Target, an ABM domain-containing protein from Mycobacteriaceae: MAITVLLELRFKPESVAAARELFGRALQDTRNFEGNLVTDVIIDEADEAHWIIYERWDSVEHDEAYRAFRAAEGRLVDLPALLAEPAVKTRYLDSDV

Starting binder, a nanobody (VHH) of 125 residues: QVQLVETGGGLVQAGGSLRLSCAASGRPLSAYAVAWFRQAPGTEREFVALIRIGGKTEYADSVKGRFVISRDNDKNMAYLQMNSLKSEDTAIYYCGAVIFSKNLDLTRPEVYQYWGQGTQVTVSS

The site spanned two stretches of the target, Asp29 to Asn36 and Ser59 to Glu73, each partly helix and partly loop. It combined the aromatic rings of Phe33 and Phe69 with small alanines and several acidic side chains. All structures and binding outcomes described here were computed, and none came from an experiment. Residues are numbered sequentially along each chain, not by an antibody scheme.

In the starting model, the binder's CDR3 laid Ile99 and Phe100 against the target's Phe33 and Phe69, with Ser101 and Lys102 forming hydrogen bonds nearby. CDR1 faced target Ala68, Phe69, Ala72 and Glu73, while CDR2 met target Phe33, Glu34 and His62. Each mutant was made from, and compared with, the best design up to that point, called the current lead.

The S101H and K102Y mutant was predicted to bind far worse than the starting design. Binder Ser101 had hydrogen-bonded to target Glu34, and Lys102 to the backbone of target Arg31 and Asn36. The mutant could not be placed reliably on the target. A flexible lysine suits a cluster of backbone carbonyls in a way a rigid ring probably does not, but either substitution could have caused the loss.

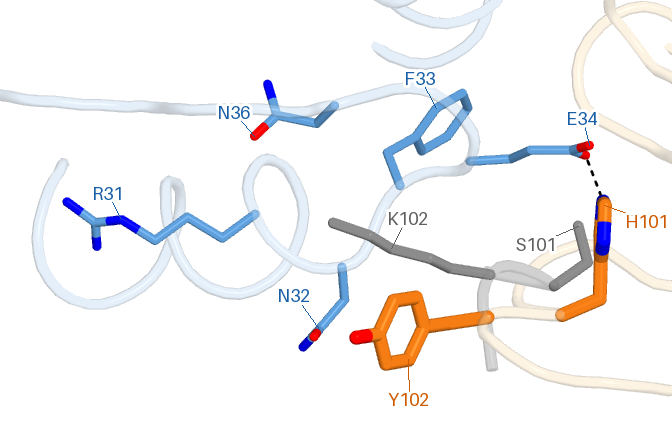
Binder substitutions S101H and K102Y beside target Arg31, Glu34 and Asn36, with old side chains in gray, new ones in orange and target residues in blue. Throughout, dashed lines are the polar contacts of just the one model drawn; the text follows the consensus of the predictions, so the two can differ.

Y32P with S101Y came out far behind in the prediction. The substitutions removed the hydrogen bond from binder Tyr32 to target Glu73 and replaced the small serine bonded to target Glu34 with a bulky ring. No dependable binding geometry emerged, so strain from proline in CDR1 and crowding in CDR3 remained only possible explanations.

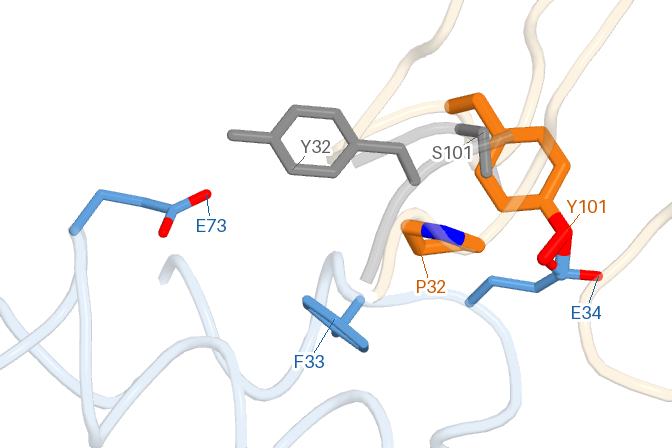
Y32P and S101Y with target Phe33, Glu34 and Glu73.

A mutant carrying A31S and F100M was predicted to bind worse. Binder Ala31 had rested on target Phe69, and Phe100 on target Asp29, Asn32, Phe33 and Phe69. The new contacts were uncertain. A polar hydroxyl and a flexible methionine may together have matched this aromatic patch less well than a methyl group and a flat ring.

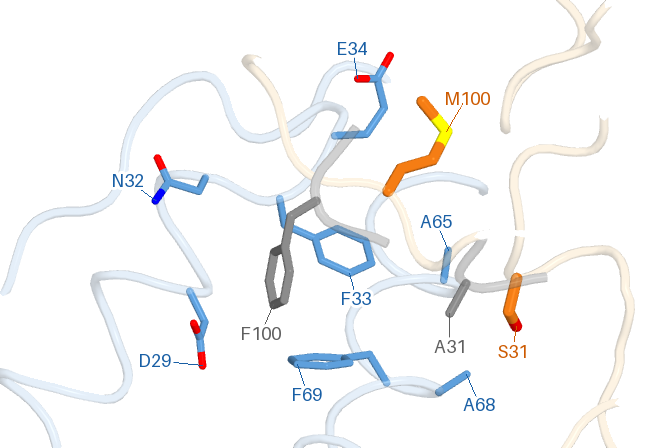
A31S and F100M among target Asp29, Asn32, Phe33 and Phe69.

S30R, in CDR1, came out ahead in the prediction. Binder Ser30 had only grazed target Ala65 and Ala68, whereas arginine lay against Ala68 and formed a salt bridge with target Glu64. The longer side chain probably helped by reaching a helix surface that serine had left largely unused. This mutant became the current lead.

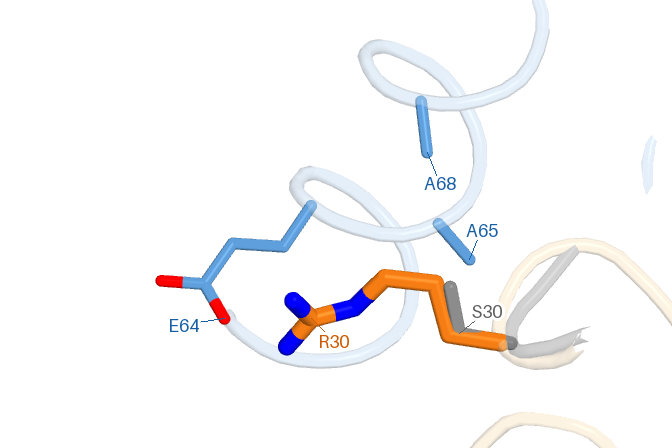
S30R beside target Glu64, Ala65 and Ala68.

With F100Y added, the nanobody was predicted to bind far worse. In the current lead, Phe100 sat against target Asp29, Phe33 and Phe69, but tyrosine contacted target Glu34 instead. Binder Ile53 gained contact with Glu34, while Arg52 lost its salt bridge to that residue, Lys102 left target Phe33 and Pro28 left target Ala72. The added hydroxyl was apparently hard to accommodate in the aromatic patch, displacing the ring and disturbing the wider interface.

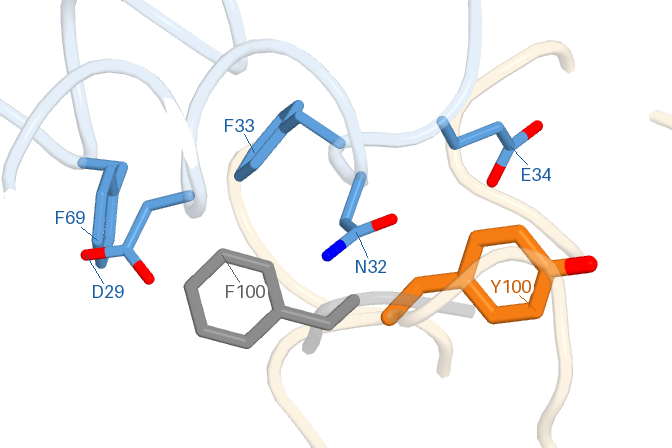
F100Y with target Asp29, Phe33, Glu34 and Phe69.

R30L left predicted binding about the same. Leucine gave up the salt bridge to target Glu64 but lay against target Ala65 and Ala68, and binder Ile53 lost its contact with Ala65. Nonpolar contact with this helix thus seemed about as useful as the charge pair. The current lead kept Arg30.

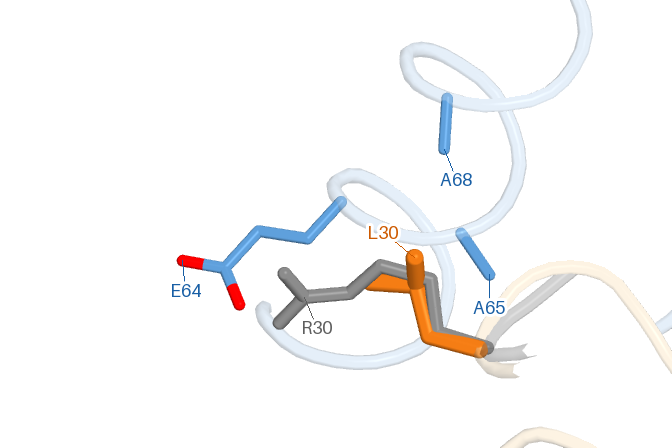
R30L beside target Glu64, Ala65 and Ala68.

The combination of Y32D and G54N fell far behind in the prediction. Binder Tyr32 had hydrogen-bonded to target Glu73, while Gly54 in CDR2 had scarcely reached target Glu61 and His62. The mutant's position on the target was unresolved. An aspartate near Glu73 would plausibly trade a hydrogen bond for charge repulsion, although this pair did not separate the two effects.

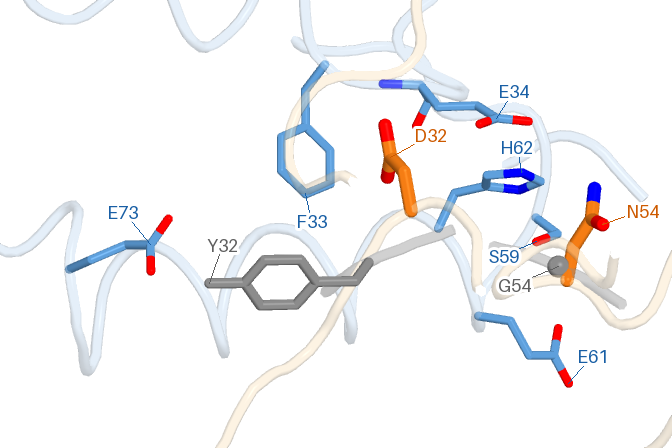
Y32D and G54N, laid onto the earlier design's pose, with target Glu61, His62 and Glu73.

I99W was predicted to bind worse than the current lead. Binder Ile99 had contacted target Phe33 and Phe69; tryptophan kept Phe69 but exchanged Phe33 for target Glu73. In CDR1, Tyr32 lost its hydrogen bond to Glu73, Arg27 stopped packing against that residue, and Pro28 lost target Ala72. The large indole appeared to intrude on space that CDR1 had been using.

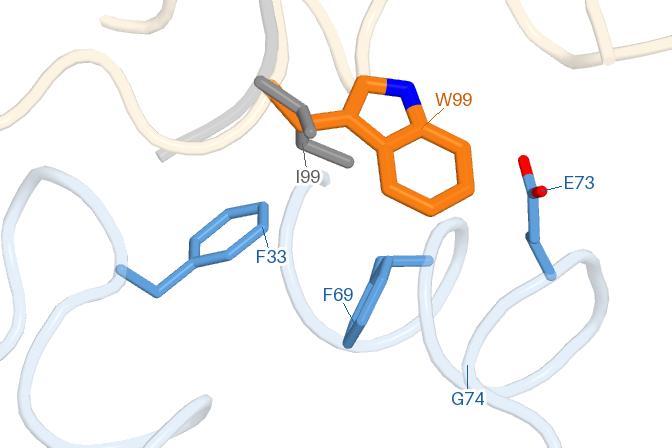
I99W with target Phe33, Phe69 and Glu73.

G54N together with F100L came out about level in the prediction and was not kept. Leucine preserved the contacts with target Asp29, Phe33 and Phe69, and Asn54 of the binder settled against target His62. Binder Arg52 and Ser101 lost their polar bonds to target Glu34, but backbone hydrogen bonds appeared from Ile53 to Glu34 and from Ser101 to target Asn32. At least alongside Asn54, position 100 did not seem to need an aromatic ring.

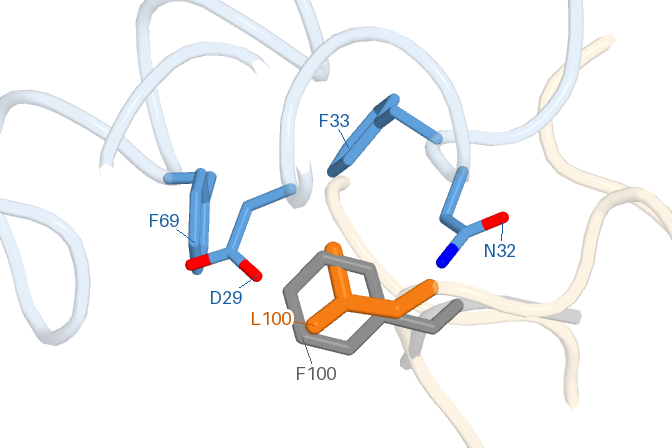
F100L among target Asp29, Asn32, Phe33 and Phe69.

The F100V and K102R mutant was predicted to bind far worse. No trustworthy arrangement of the complex was found. Valine may have been too short to span target Asp29, Phe33 and Phe69. Arginine retained the positive charge, but its broad guanidinium group may not have fitted where lysine had bonded to the backbone of target Arg31 and Asn36.

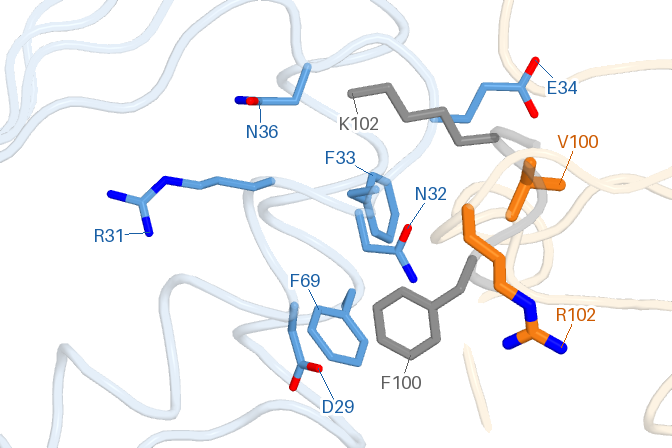
F100V and K102R, laid onto the earlier design's pose, with target Asp29, Arg31, Phe33, Asn36 and Phe69.

Pairing P28V with K102Y put the mutant far behind in the prediction. Binder Pro28 had lain against target Ala68 and Ala72, and Lys102 along target Asn32, Phe33 and Glu34. The new contacts could not be assigned. K102Y had now appeared in two large setbacks, suggesting that the lysine and its hydrogen bonds mattered, though a second substitution accompanied it each time.

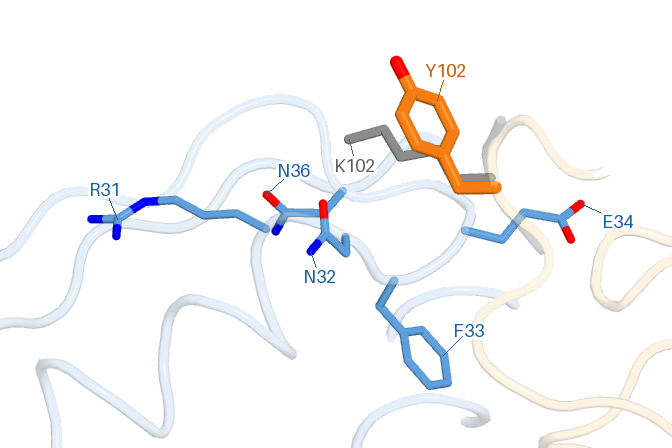
K102Y beside target Arg31, Asn32, Phe33, Glu34 and Asn36.

Predicted binding was essentially unchanged by A31P with G54V. Proline touched target Phe33 as well as Phe69, and valine reached target Glu61 and His62, which glycine had only brushed. Among other shifts, binder Ser101 gained a backbone hydrogen bond with target Asn32, while both it and Arg52 lost their polar bonds to target Glu34. The gains and losses may have cancelled, and the current lead stood.

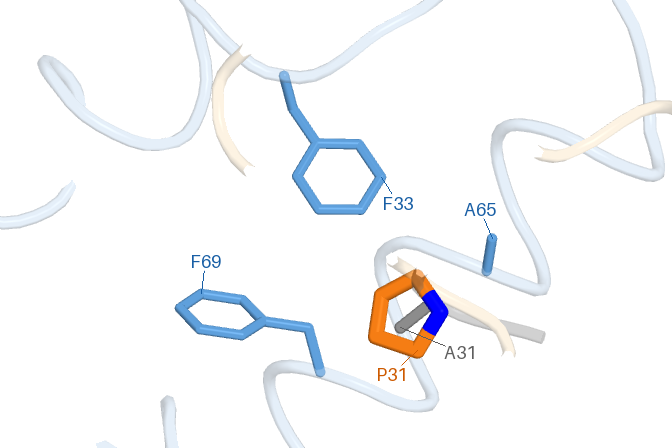
A31P with target Phe33, Ala65 and Phe69.

The R27K mutant was predicted to bind about as well as the current lead and was not carried forward. Lysine still lay against target Glu73 but lacked the salt bridge that arginine had made. That charge pair therefore seemed to contribute little, as is common where water competes for both partners.

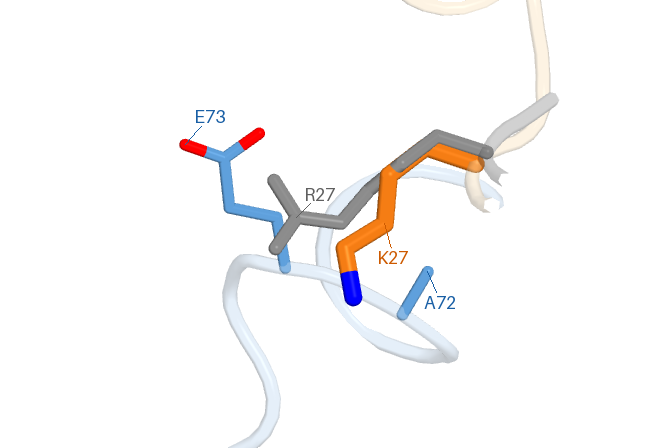
R27K beside target Ala72 and Glu73.

A31F with I53V came out behind in the prediction. Where binder Ala31 had touched target Phe69, phenylalanine also reached target Phe33, Ala65, Ala68, Ala72 and Glu73. Valine kept the backbone hydrogen bond to target His62, but packed against target Glu34 in place of Phe33, His62 and Ala65. Either the lost isoleucine packing or crowding by the new ring could have been responsible; broader contact at one position did not ensure a better design.

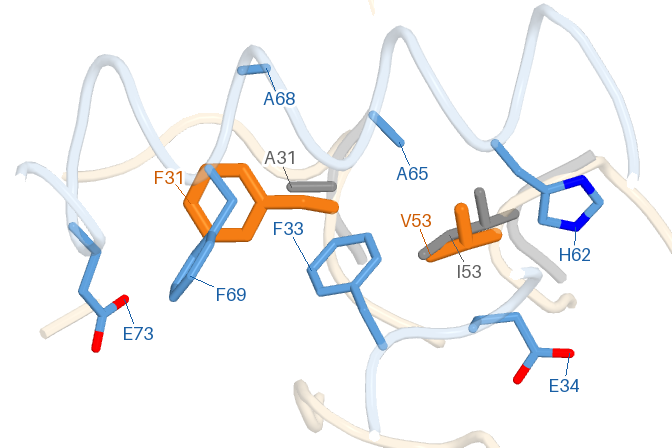
A31F and I53V among target Phe33, Glu34, His62, Ala65 and Phe69.

G54T on its own was predicted to bind far worse. Glycine had made only glancing contact with target Glu61 and His62, and the threonine mutant had no reliable placement. The contacts did not explain this result, and neither did size alone, since the similarly shaped valine had been tolerated alongside A31P.

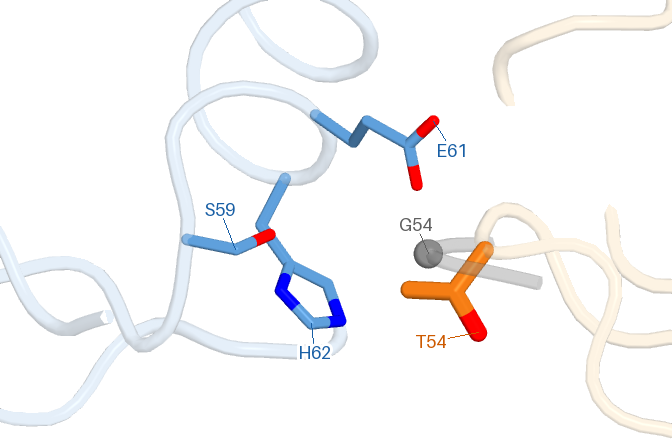
G54T beside target Ser59, Glu61 and His62.

The P28T and G54A mutant was predicted to bind better. Alanine rested against target His62, whereas threonine gave up proline's contacts with target Ala68 and Ala72 and only skimmed target Glu73. Binder Arg30 shifted its packing from target Ala68 to Glu64 and Ala65, Ala31 moved from target Phe69 to Phe33, and Arg52 lost its salt bridge to target Glu34. The added methyl group or the resettling of CDR1 may have helped, but neither substitution was tested alone. Both were carried into the current lead.

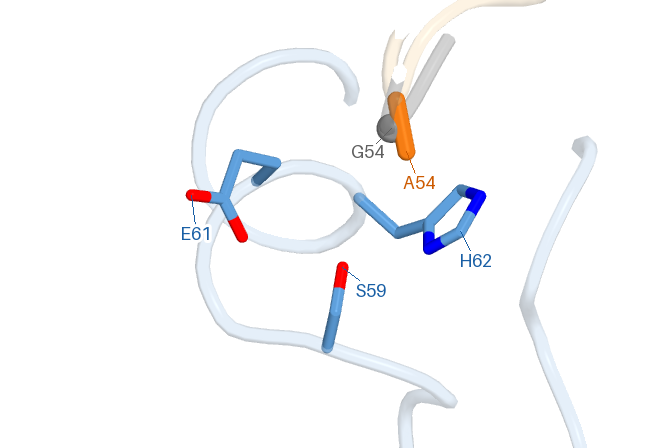
G54A beside target Ser59, Glu61 and His62.

G26Q combined with R27L came out ahead in the prediction, and both were kept. Binder position 26 made no persistent target contact before or after, and leucine lost arginine's salt bridge to target Glu73, hardly touching that residue. The neighboring Thr28, however, now hydrogen-bonded to Glu73 through both backbone and side chain and lay against target Ala68, while Arg30 lost target Ala65. The benefit was probably indirect, with the pair allowing CDR1 to present Thr28 more favorably.

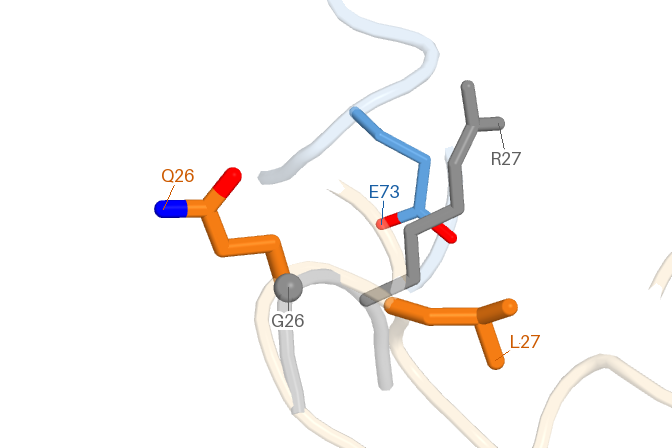
G26Q and R27L with target Glu73.

The best design overall carried G26Q, R27L, P28T, S30R and G54A. It was predicted to bind far better than the starting nanobody, and its interface was modelled with confidence.

Its sequence was: QVQLVETGGGLVQAGGSLRLSCAASQLTLRAYAVAWFRQAPGTEREFVALIRIAGKTEYADSVKGRFVISRDNDKNMAYLQMNSLKSEDTAIYYCGAVIFSKNLDLTRPEVYQYWGQGTQVTVSS

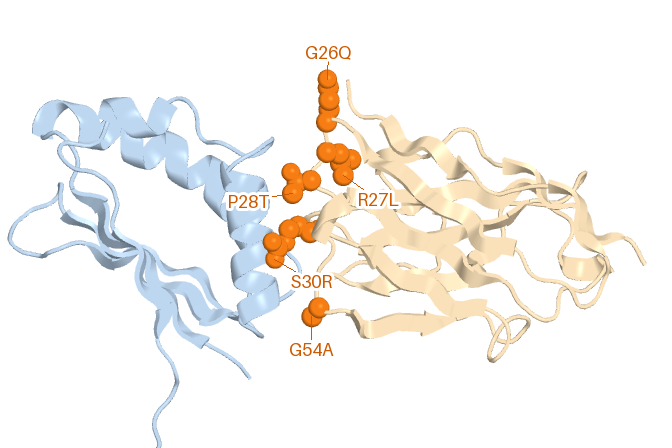
The whole final complex, with the target in pale blue, the binder in pale orange and the side chains that differ from the start as orange spheres.

Taken together, the predictions favored a binder that covered target Phe33 and Phe69 with well-fitted nonpolar side chains. Binder Ile99 and Phe100 carried this patch, supported by Ala31 and Ile53, and leucine was tolerated at position 100 in one pairing. Beside them, a small Ser101 and a flexible Lys102 hydrogen-bonded to the target backbone at Arg31, Asn32 and Asn36. At the edges, the predictions favored arginine or leucine at binder position 30 to reach the helix around target Ala68. They also favored Thr28 bonded to target Glu73 and Ala54 against target His62, as a set with binder Gln26 and Leu27. Despite the acidic site, the starting salt bridges from binder Arg27 and Arg52 appeared dispensable.

The clearest things to avoid, each predicted to bind worse on its own, were tyrosine at binder position 100, tryptophan at 99 and threonine at 54. Every mutant that replaced binder Tyr32, Ser101 or Lys102 also came out far behind, always with a second substitution present, so the predictions favored leaving those residues in place without establishing the cost of each.